# Swapping side chains on a minibinder for the PDLIM3 PDZ domain

The starting design is a helical minibinder of 94 residues, set against the PDZ domain of human PDZ and LIM domain protein 3.

Target: MPQTVILPGPAPWGFRLSGGIDFNQPLVITRITPGSKAAAANLCPGDVILAIDGFGTESMTHADAQDRIKAAAHQLCLKIDRGE

Starting design: SELEEFDEIAKRLKKAVSDPLFQRAFDIQEKARREYYKRTGKSSHYLREFKHLLELAENGDYEELLAWLDEMSSPDLPEEDIEEFDRLIDELRQ

Modelled complex:
Amino acid sequence: MPQTVILPGPAPWGFRLSGGIDFNQPLVITRITPGSKAAAANLCPGDVILAIDGFGTESMTHADAQDRIKAAAHQLCLKIDRGE
Amino acid sequence: SELEEFDEIAKRLKKAVSDPLFQRAFDIQEKARREYYKRTGKSSHYLREFKHLLELAENGDYEELLAWLDEMSSPDLPEEDIEEFDRLIDELRQ
Repeated sequence: MPQTVILPGPAPWGFRLSGGIDFNQPLVITRITPGSKAAAANLCPGDVILAIDGFGTESMTHADAQDRIKAAAHQLCLKIDRGE
Repeated sequence: SELEEFDEIAKRLKKAVSDPLFQRAFDIQEKARREYYKRTGKSSHYLREFKHLLELAENGDYEELLAWLDEMSSPDLPEEDIEEFDRLIDELRQ
């Protein structure tokens, strides 16, 4: 079941991602920085980002996703799927 | 041009932070950004990233600078470069 995770602003958030439509791959979290906001929110490597602040990611390039994530000011809302 | 601006910012950043571990870690991400530009023609994302890193470096905010560098995405890099980047970051965090 997809989960919603809310990180308090501002950036940095403490996660790194890969993928995007320009890589023909889903947006996936690949690293969680120890002691970060992302770690405290229980984000994990392998989590798939389905939406960023309510915007679906299926048509986002890698750069588009990064721009949206870094533009979030007061909070960042991620919809994630922890799966296989 | 944006590419010339990118090159100038990267040069200033490397001058502001002389730690060779930091410079090598940054070089890996700089390579990734240049390769992304070659493939896509898009550079404005890099300019925003690098302007922020430069600001932190010139202000002496090195802990936050490292946190932002660690968060930089590297989708075009071979696995061995990603592993080296992570090793360098972990060493810098000690």

The binder's fourth helix sits at the centre of the interface. Its Glu71 hydrogen-bonds to the backbone of target Trp13 and Gly14, while its Asp70 joins Asp86 and Asp90 from the fifth helix in pairing with target Arg16 and Arg31. The binder's third helix faces a target helix bearing Gln66, Asp67 and Lys70, and its second helix and loop residue Pro75 rest against target Phe23.

All structures and binding effects here are model predictions, not experimental findings. Each variant carries several swaps in the binder and is compared with the reference, the best design so far.

## Does Tyr36Ile/His45Asn/Glu71Tyr hold onto the target as well as before?

Prediction: No, it holds on less well. Tyr71 gives up the hydrogen bonds to target Trp13 and Gly14 and turns toward target Gln66, Ile69 and Lys70. Ile36 loses target Phe23 and Asn45 loses target Gln66 and Asp67, so the blame may be shared.

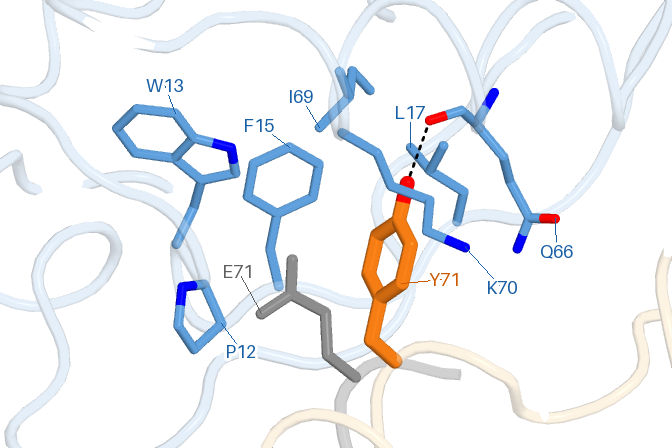
Glu71Tyr near target Trp13, Gln66 and Lys70, with the old side chain gray, the new one orange and target residues blue. Dashes in these pictures mark polar contacts in a single prediction; only those that persist from model to model count as bonds in the text.

## Is Arg39Phe/Glu49Tyr/Pro75His/Asp86Pro favourable or unfavourable for binding?

Prediction: Strongly unfavourable, with no reliable bound arrangement. The swaps remove salt bridges to target Lys70 and Arg16 and replace residues resting on target Phe23. Proline at 86 may also distort the fifth helix.

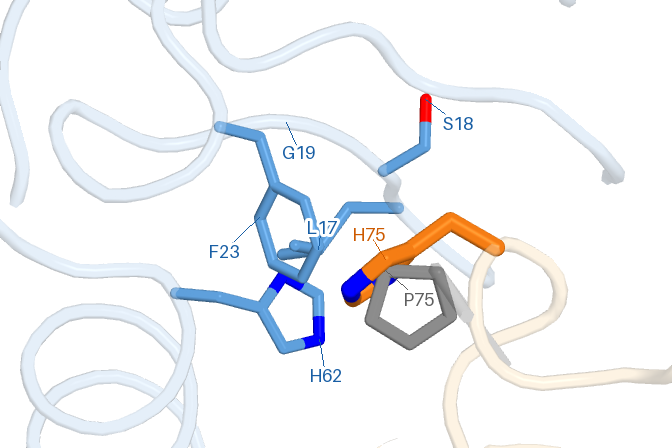
Pro75His beside target Phe23 and His62.

## Lys42Phe/Glu49Ile/Glu64Asp: keep or toss, binding-wise?

Prediction: Either; binding is about the same, and the reference stays. None of the new side chains makes lasting contact. Ile49 forfeits the salt bridge to target Lys70, which suggests that pairing is dispensable.

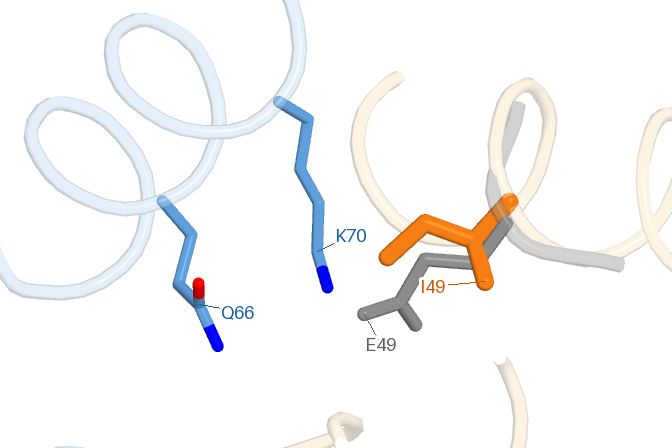
Glu49Ile near target Gln66 and Lys70.

## How does Glu71Arg/Pro75Leu/Arg93Asn look for binding?

Prediction: Very poor, and the binder's placement becomes uncertain. Arginine is probably a bad match for the target backbone that Glu71 bonds to, though losing Pro75's fit against target Phe23 and His62 could also matter.

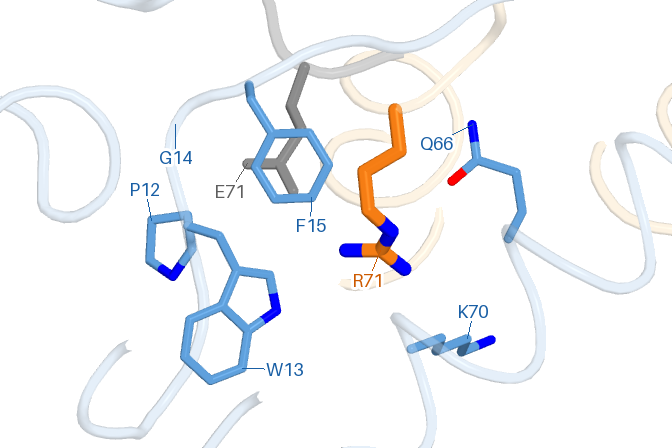
Glu71Arg by target Pro12, Trp13 and Gly14.

## Does Tyr36His/His45Tyr/Ser73Gly grip the target as well as before?

Prediction: Yes, and even better, making this the new reference. Tyr45 trades a hydrogen bond to target Asp67 for packing against target Ala63 and Gln66. His36 leaves target Phe23, and Gly73 drops serine's hydrogen bonds to target His62 and Gln66.

Meanwhile, binder Arg39 gains a salt bridge to target Asp22, and Glu71 picks up contact with target Lys70. The broader ring and smaller loop residue may let the binder settle differently, but no swap can claim the gain alone.

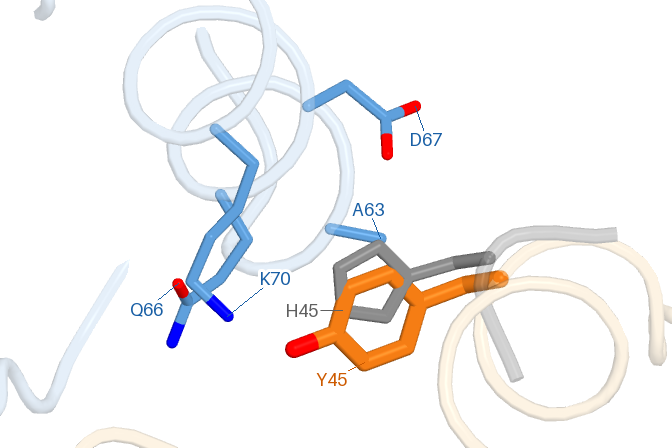
His45Tyr with target Ala63, Gln66, Asp67 and Lys70.

## Is Arg48Glu/Asp86Glu/Ile89Leu favourable or unfavourable for binding?

Prediction: Strongly unfavourable. Glu48 loses the salt bridge to target Asp67 and puts a like charge in its place, which may repel. Glu86 keeps its pairing with target Arg16, and Leu89 merely brushes that residue, so the contacts do not fully explain the drop.

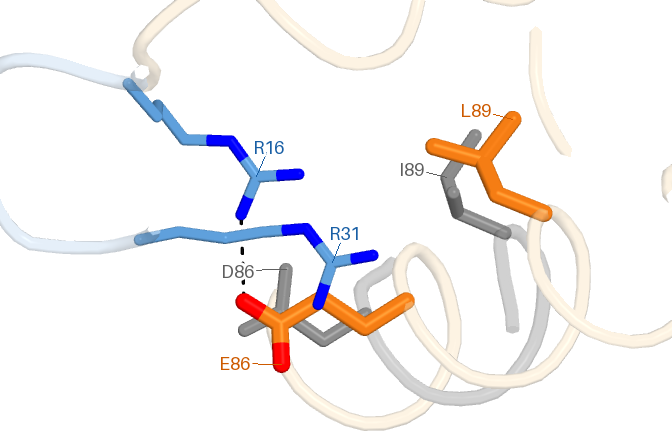
Asp86Glu/Ile89Leu facing target Arg16 and Arg31.

## Arg48Ile/Ala67Val/Glu71Gln: keep or toss for binding?

Prediction: Either; binding hardly moves, so the reference stands. Gln71 preserves the hydrogen bonds to target Trp13 and Gly14 without a charge, and Val67 adds contact with target Thr33. Ile48 also gives up target Asp67, so that missing salt bridge alone seems unlikely to explain the previous result.

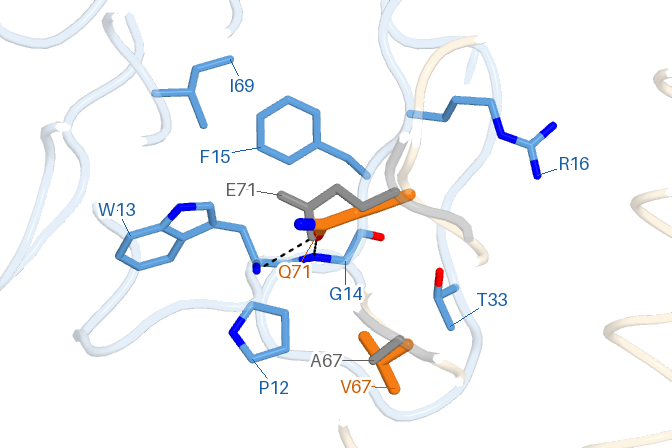
Glu71Gln/Ala67Val around target Pro12, Trp13, Gly14 and Thr33.

## How does Asp76Phe/Ile82Gln/Asp86His look for binding?

Prediction: Very poor, with no convincing complex. Asp76 touches target Phe23 in the reference, and Ile82 only skims target Arg16. The likelier cost is at 86, where histidine removes a negative charge facing that arginine.

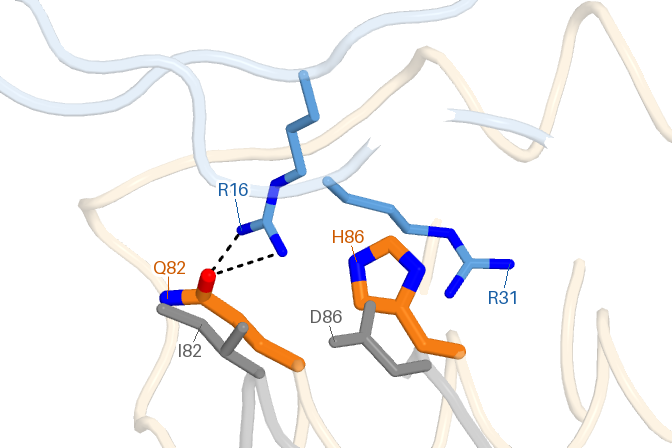
Asp86His/Ile82Gln near target Arg16 and Arg31.

## Does Tyr45Ile/Glu71Lys/Gly73Arg hold on as well as before?

Prediction: No, far less well, and its position is unresolved. The ring against target Gln66 is gone, and new positive charges arrive near target Arg16 and Lys70, where repulsion is plausible.

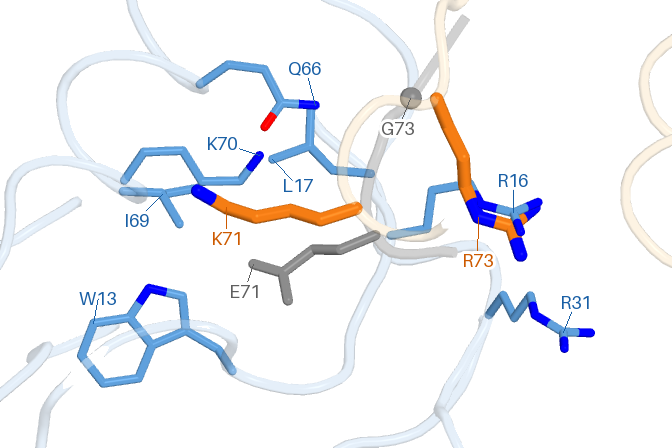
Glu71Lys/Gly73Arg laid onto the earlier design's pose, near target Trp13, Arg16 and Lys70.

## Is Phe22Met/His36Glu/Trp68Phe/Ser74Met favourable or unfavourable for binding?

Prediction: Favourable, and it becomes the reference. Met74 lies against target Arg16, where serine made no lasting contact; its flexible, nonpolar chain may suit arginine's hydrocarbon stem. Phe68 keeps target Ala11 and Pro12 but releases target Lys70, which binder Tyr45 and Glu49 now lean on. Met22 makes no steady contact and Glu36 very little. Met74 is an appealing explanation, but it is never tested alone.

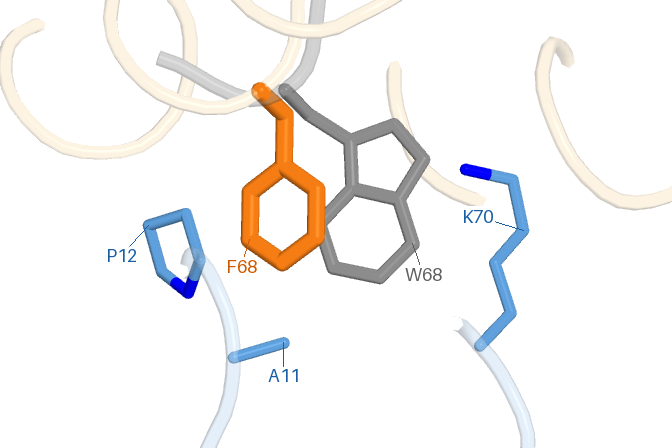
Trp68Phe beside target Ala11, Pro12 and Lys70.

## Glu36Gln/Arg39Lys/Glu71Ala: keep or toss, binding-wise?

Prediction: Toss; binding worsens sharply. Ala71 loses the hydrogen bonds to target Trp13 and Gly14 and the packing on target Pro12, probably leaving that site underfilled. Lys39 lets go of target Asp22 and Phe23, and contacts with target Lys70 fade. Gln36 does reach target Phe23, apparently without making up the loss.

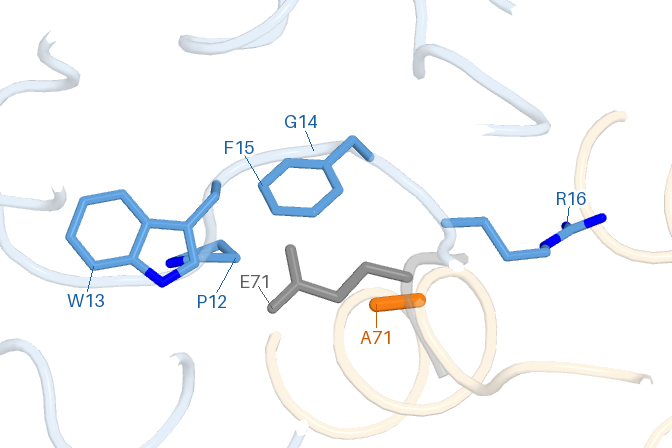
Glu71Ala by target Pro12, Trp13 and Gly14.

## How does Asp7Leu/Asp76Asn/Leu92Ile look for binding?

Prediction: Promising; binding improves, and this is the new reference. The contacts do not show why. Asn76 touches target Phe23 as aspartate did, Leu7 and Ile92 make no steady contact, and binder Glu36 even moves close to the like-charged target Asp22.

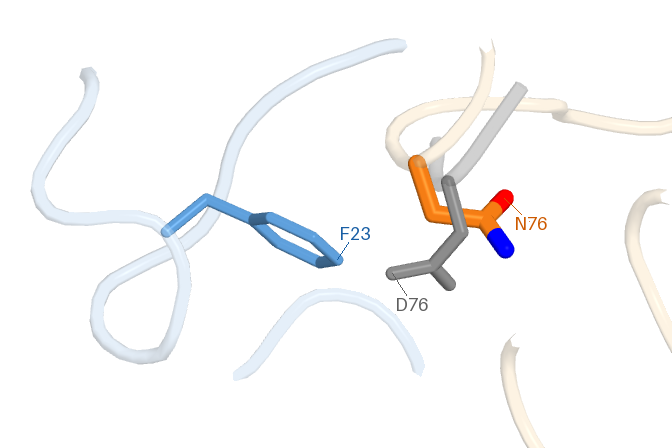
Asp76Asn next to target Phe23.

## Does Tyr45Gln/Phe85Tyr/Asp86Gly still hold onto the target as well?

Prediction: No, much less well, with no dependable docking. Gly86 removes salt bridges to target Arg16 and Arg31 and may loosen its helix. The ring against target Gln66 and Lys70 also goes, and the one against target Arg16 gains a hydroxyl, so the cause stays open.

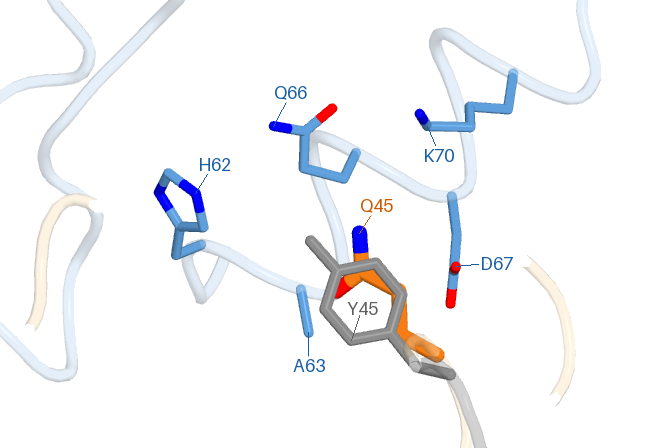
Tyr45Gln near target Gln66, Asp67 and Lys70.

## Is Glu36Lys/Phe68Leu/Gly73Met favourable or unfavourable for binding?

Prediction: Neither; it looks neutral and is not carried forward. Met73 reaches target Ser18, Phe23 and His62, so this position can take a long side chain, and Lys36 ends the like-charge encounter with target Asp22. Those gains may be offset as Leu68 leaves target Ala11 and Pro12, and binder Arg39 and Glu49 lose their salt bridges.

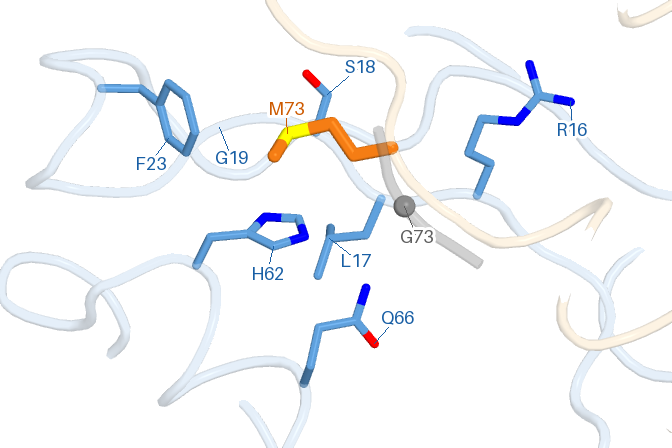
Gly73Met among target Ser18, Phe23 and His62.

## Leu7Asp/Phe68Trp/Glu71Met: keep or toss for binding?

Prediction: Either; binding is essentially unaffected, and the reference stays. Asp7 makes no steady contact, and Trp68 covers target Ala11 and Pro12 as phenylalanine does. Met71 replaces hydrogen bonds with packing against target Pro12, Trp13 and Gly14, hinting that shape matters more than charge here.

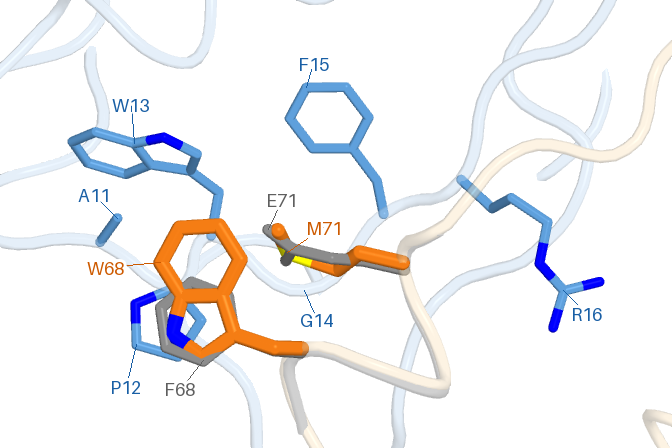
Glu71Met/Phe68Trp along target Ala11, Pro12, Trp13 and Gly14.

## How does Asp70Tyr/Pro75Tyr/Phe85Glu/Asp90Ala look for binding?

Prediction: Very poor; no trustworthy binding mode emerges. Asp70 and Asp90 both pair with target Arg31 in the reference, and Asp70 also holds target Arg16 and Thr33. Dismantling that network is probably costly, as is disturbing the packing of Pro75 and Phe85.

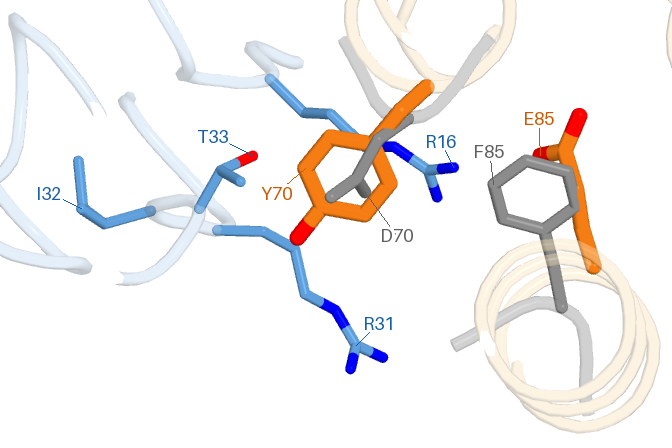
Asp70Tyr/Phe85Glu near target Arg16, Arg31 and Thr33.

## Does Phe68Tyr/Asp70Glu/Arg93Asp grip the target as well as before?

Prediction: No, it holds on less well. Glu70 keeps the backbone bond to target Arg16 and the pairing with target Arg31, but loses the Arg16 salt bridge and the hydrogen bond to target Thr33. The same charge on a longer chain seems to fit less neatly. Tyr68 also slips off target Ala11, while Asp93 removes a like charge near target Arg31 without forming a bridge.

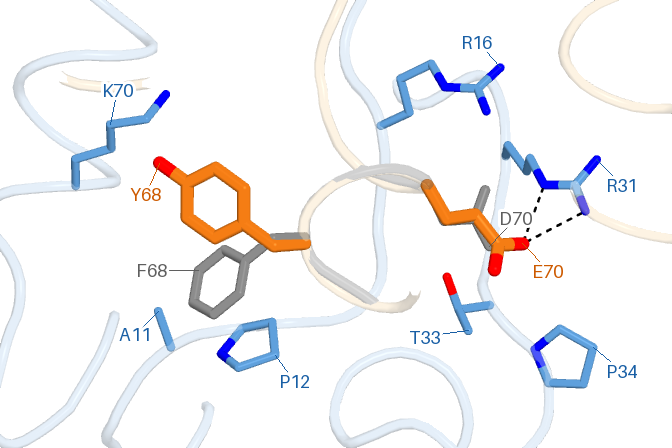
Asp70Glu/Phe68Tyr with target Pro12, Arg16, Arg31 and Thr33.

## Is Asp70Leu/Gly73Ser/Ile89Lys/Arg93Gln favourable or unfavourable for binding?

Prediction: Strongly unfavourable, and the binder finds no clear seat. Leu70 cannot form salt bridges, and Lys89 adds positive charge near target Arg31. These seem likelier culprits than Ser73, which the starting design accommodates, or Gln93, which removes a like charge.

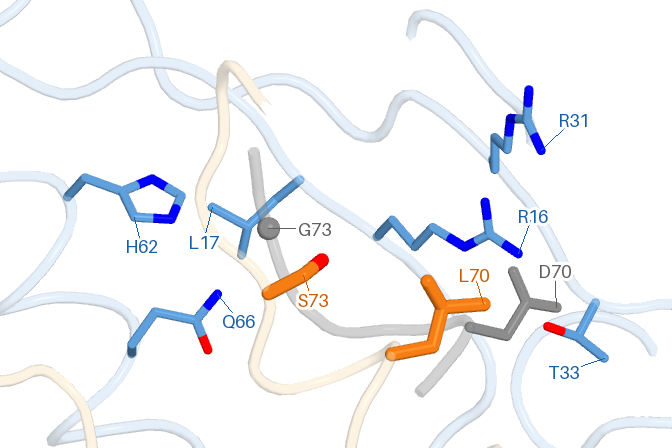
Asp70Leu/Gly73Ser near target Arg16, Arg31 and His62.

## Glu49Trp/Glu71Tyr/Gly73Thr: keep or toss, binding-wise?

Prediction: Toss; binding falls steeply. Tyr71 again abandons target Trp13 and Gly14 for target Gln66 and Ile69, suggesting its ring does not fit the original site. Trp49 trades a salt bridge for packing on target Lys70, and Thr73 engages target Arg16 and His62. New contacts need not mean a better design.

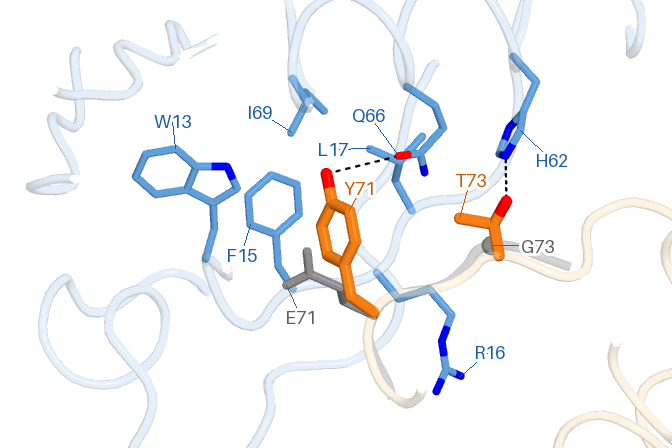
Glu71Tyr/Gly73Thr among target Trp13, Arg16, His62 and Gln66.

## What this target wants from a binder

The best design combines Tyr36His/His45Tyr/Ser73Gly, then Phe22Met/His36Glu/Trp68Phe/Ser74Met, then Asp7Leu/Asp76Asn/Leu92Ile. It is predicted to bind far better than the start, with a confidently modelled interface.

Final design: SELEEFLEIAKRLKKAVSDPLMQRAFDIQEKARREEYKRTGKSSYYLREFKHLLELAENGDYEELLAFLDEMGMPNLPEEDIEEFDRLIDEIRQ

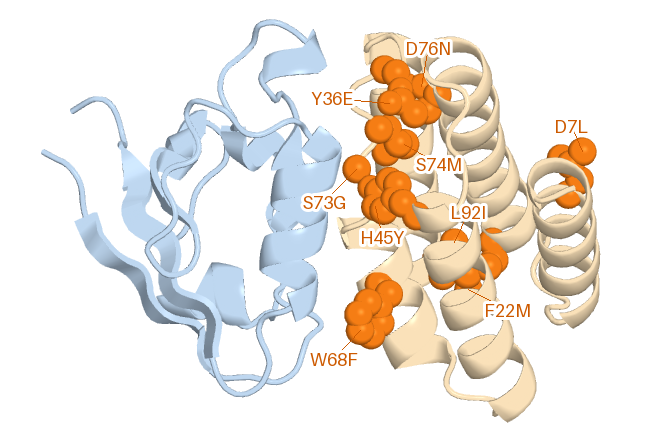
The final complex, with the target pale blue, the binder pale orange and side chains that differ from the start as orange spheres.

Because the swaps come in groups, the lessons are inferences. The predictions favor short acidic side chains facing target Arg16 and Arg31. Every variant replacing binder Asp70 or Asp86 fares worse, even with glutamate. In the final design, Asp90 extends this acidic patch, while Met74 and Phe85 lie along target Arg16.

At binder position 71, they favor an unbranched side chain that reaches target Trp13 and Gly14. Glutamate serves, and glutamine and methionine appear tolerated, whereas variants with alanine, tyrosine, lysine or arginine all lose ground.

Around that core, they favor binder Pro75 against target Phe23 and His62, Tyr45 against target Gln66 and Lys70, and phenylalanine or tryptophan at 68 over target Ala11 and Pro12. Position 73 does well with glycine and tolerates methionine. The outer salt bridges from binder Arg39, Arg48 and Glu49 look negotiable. The main things to avoid are disturbing the aspartates, replacing Pro75 and adding positive charge near the target's arginines.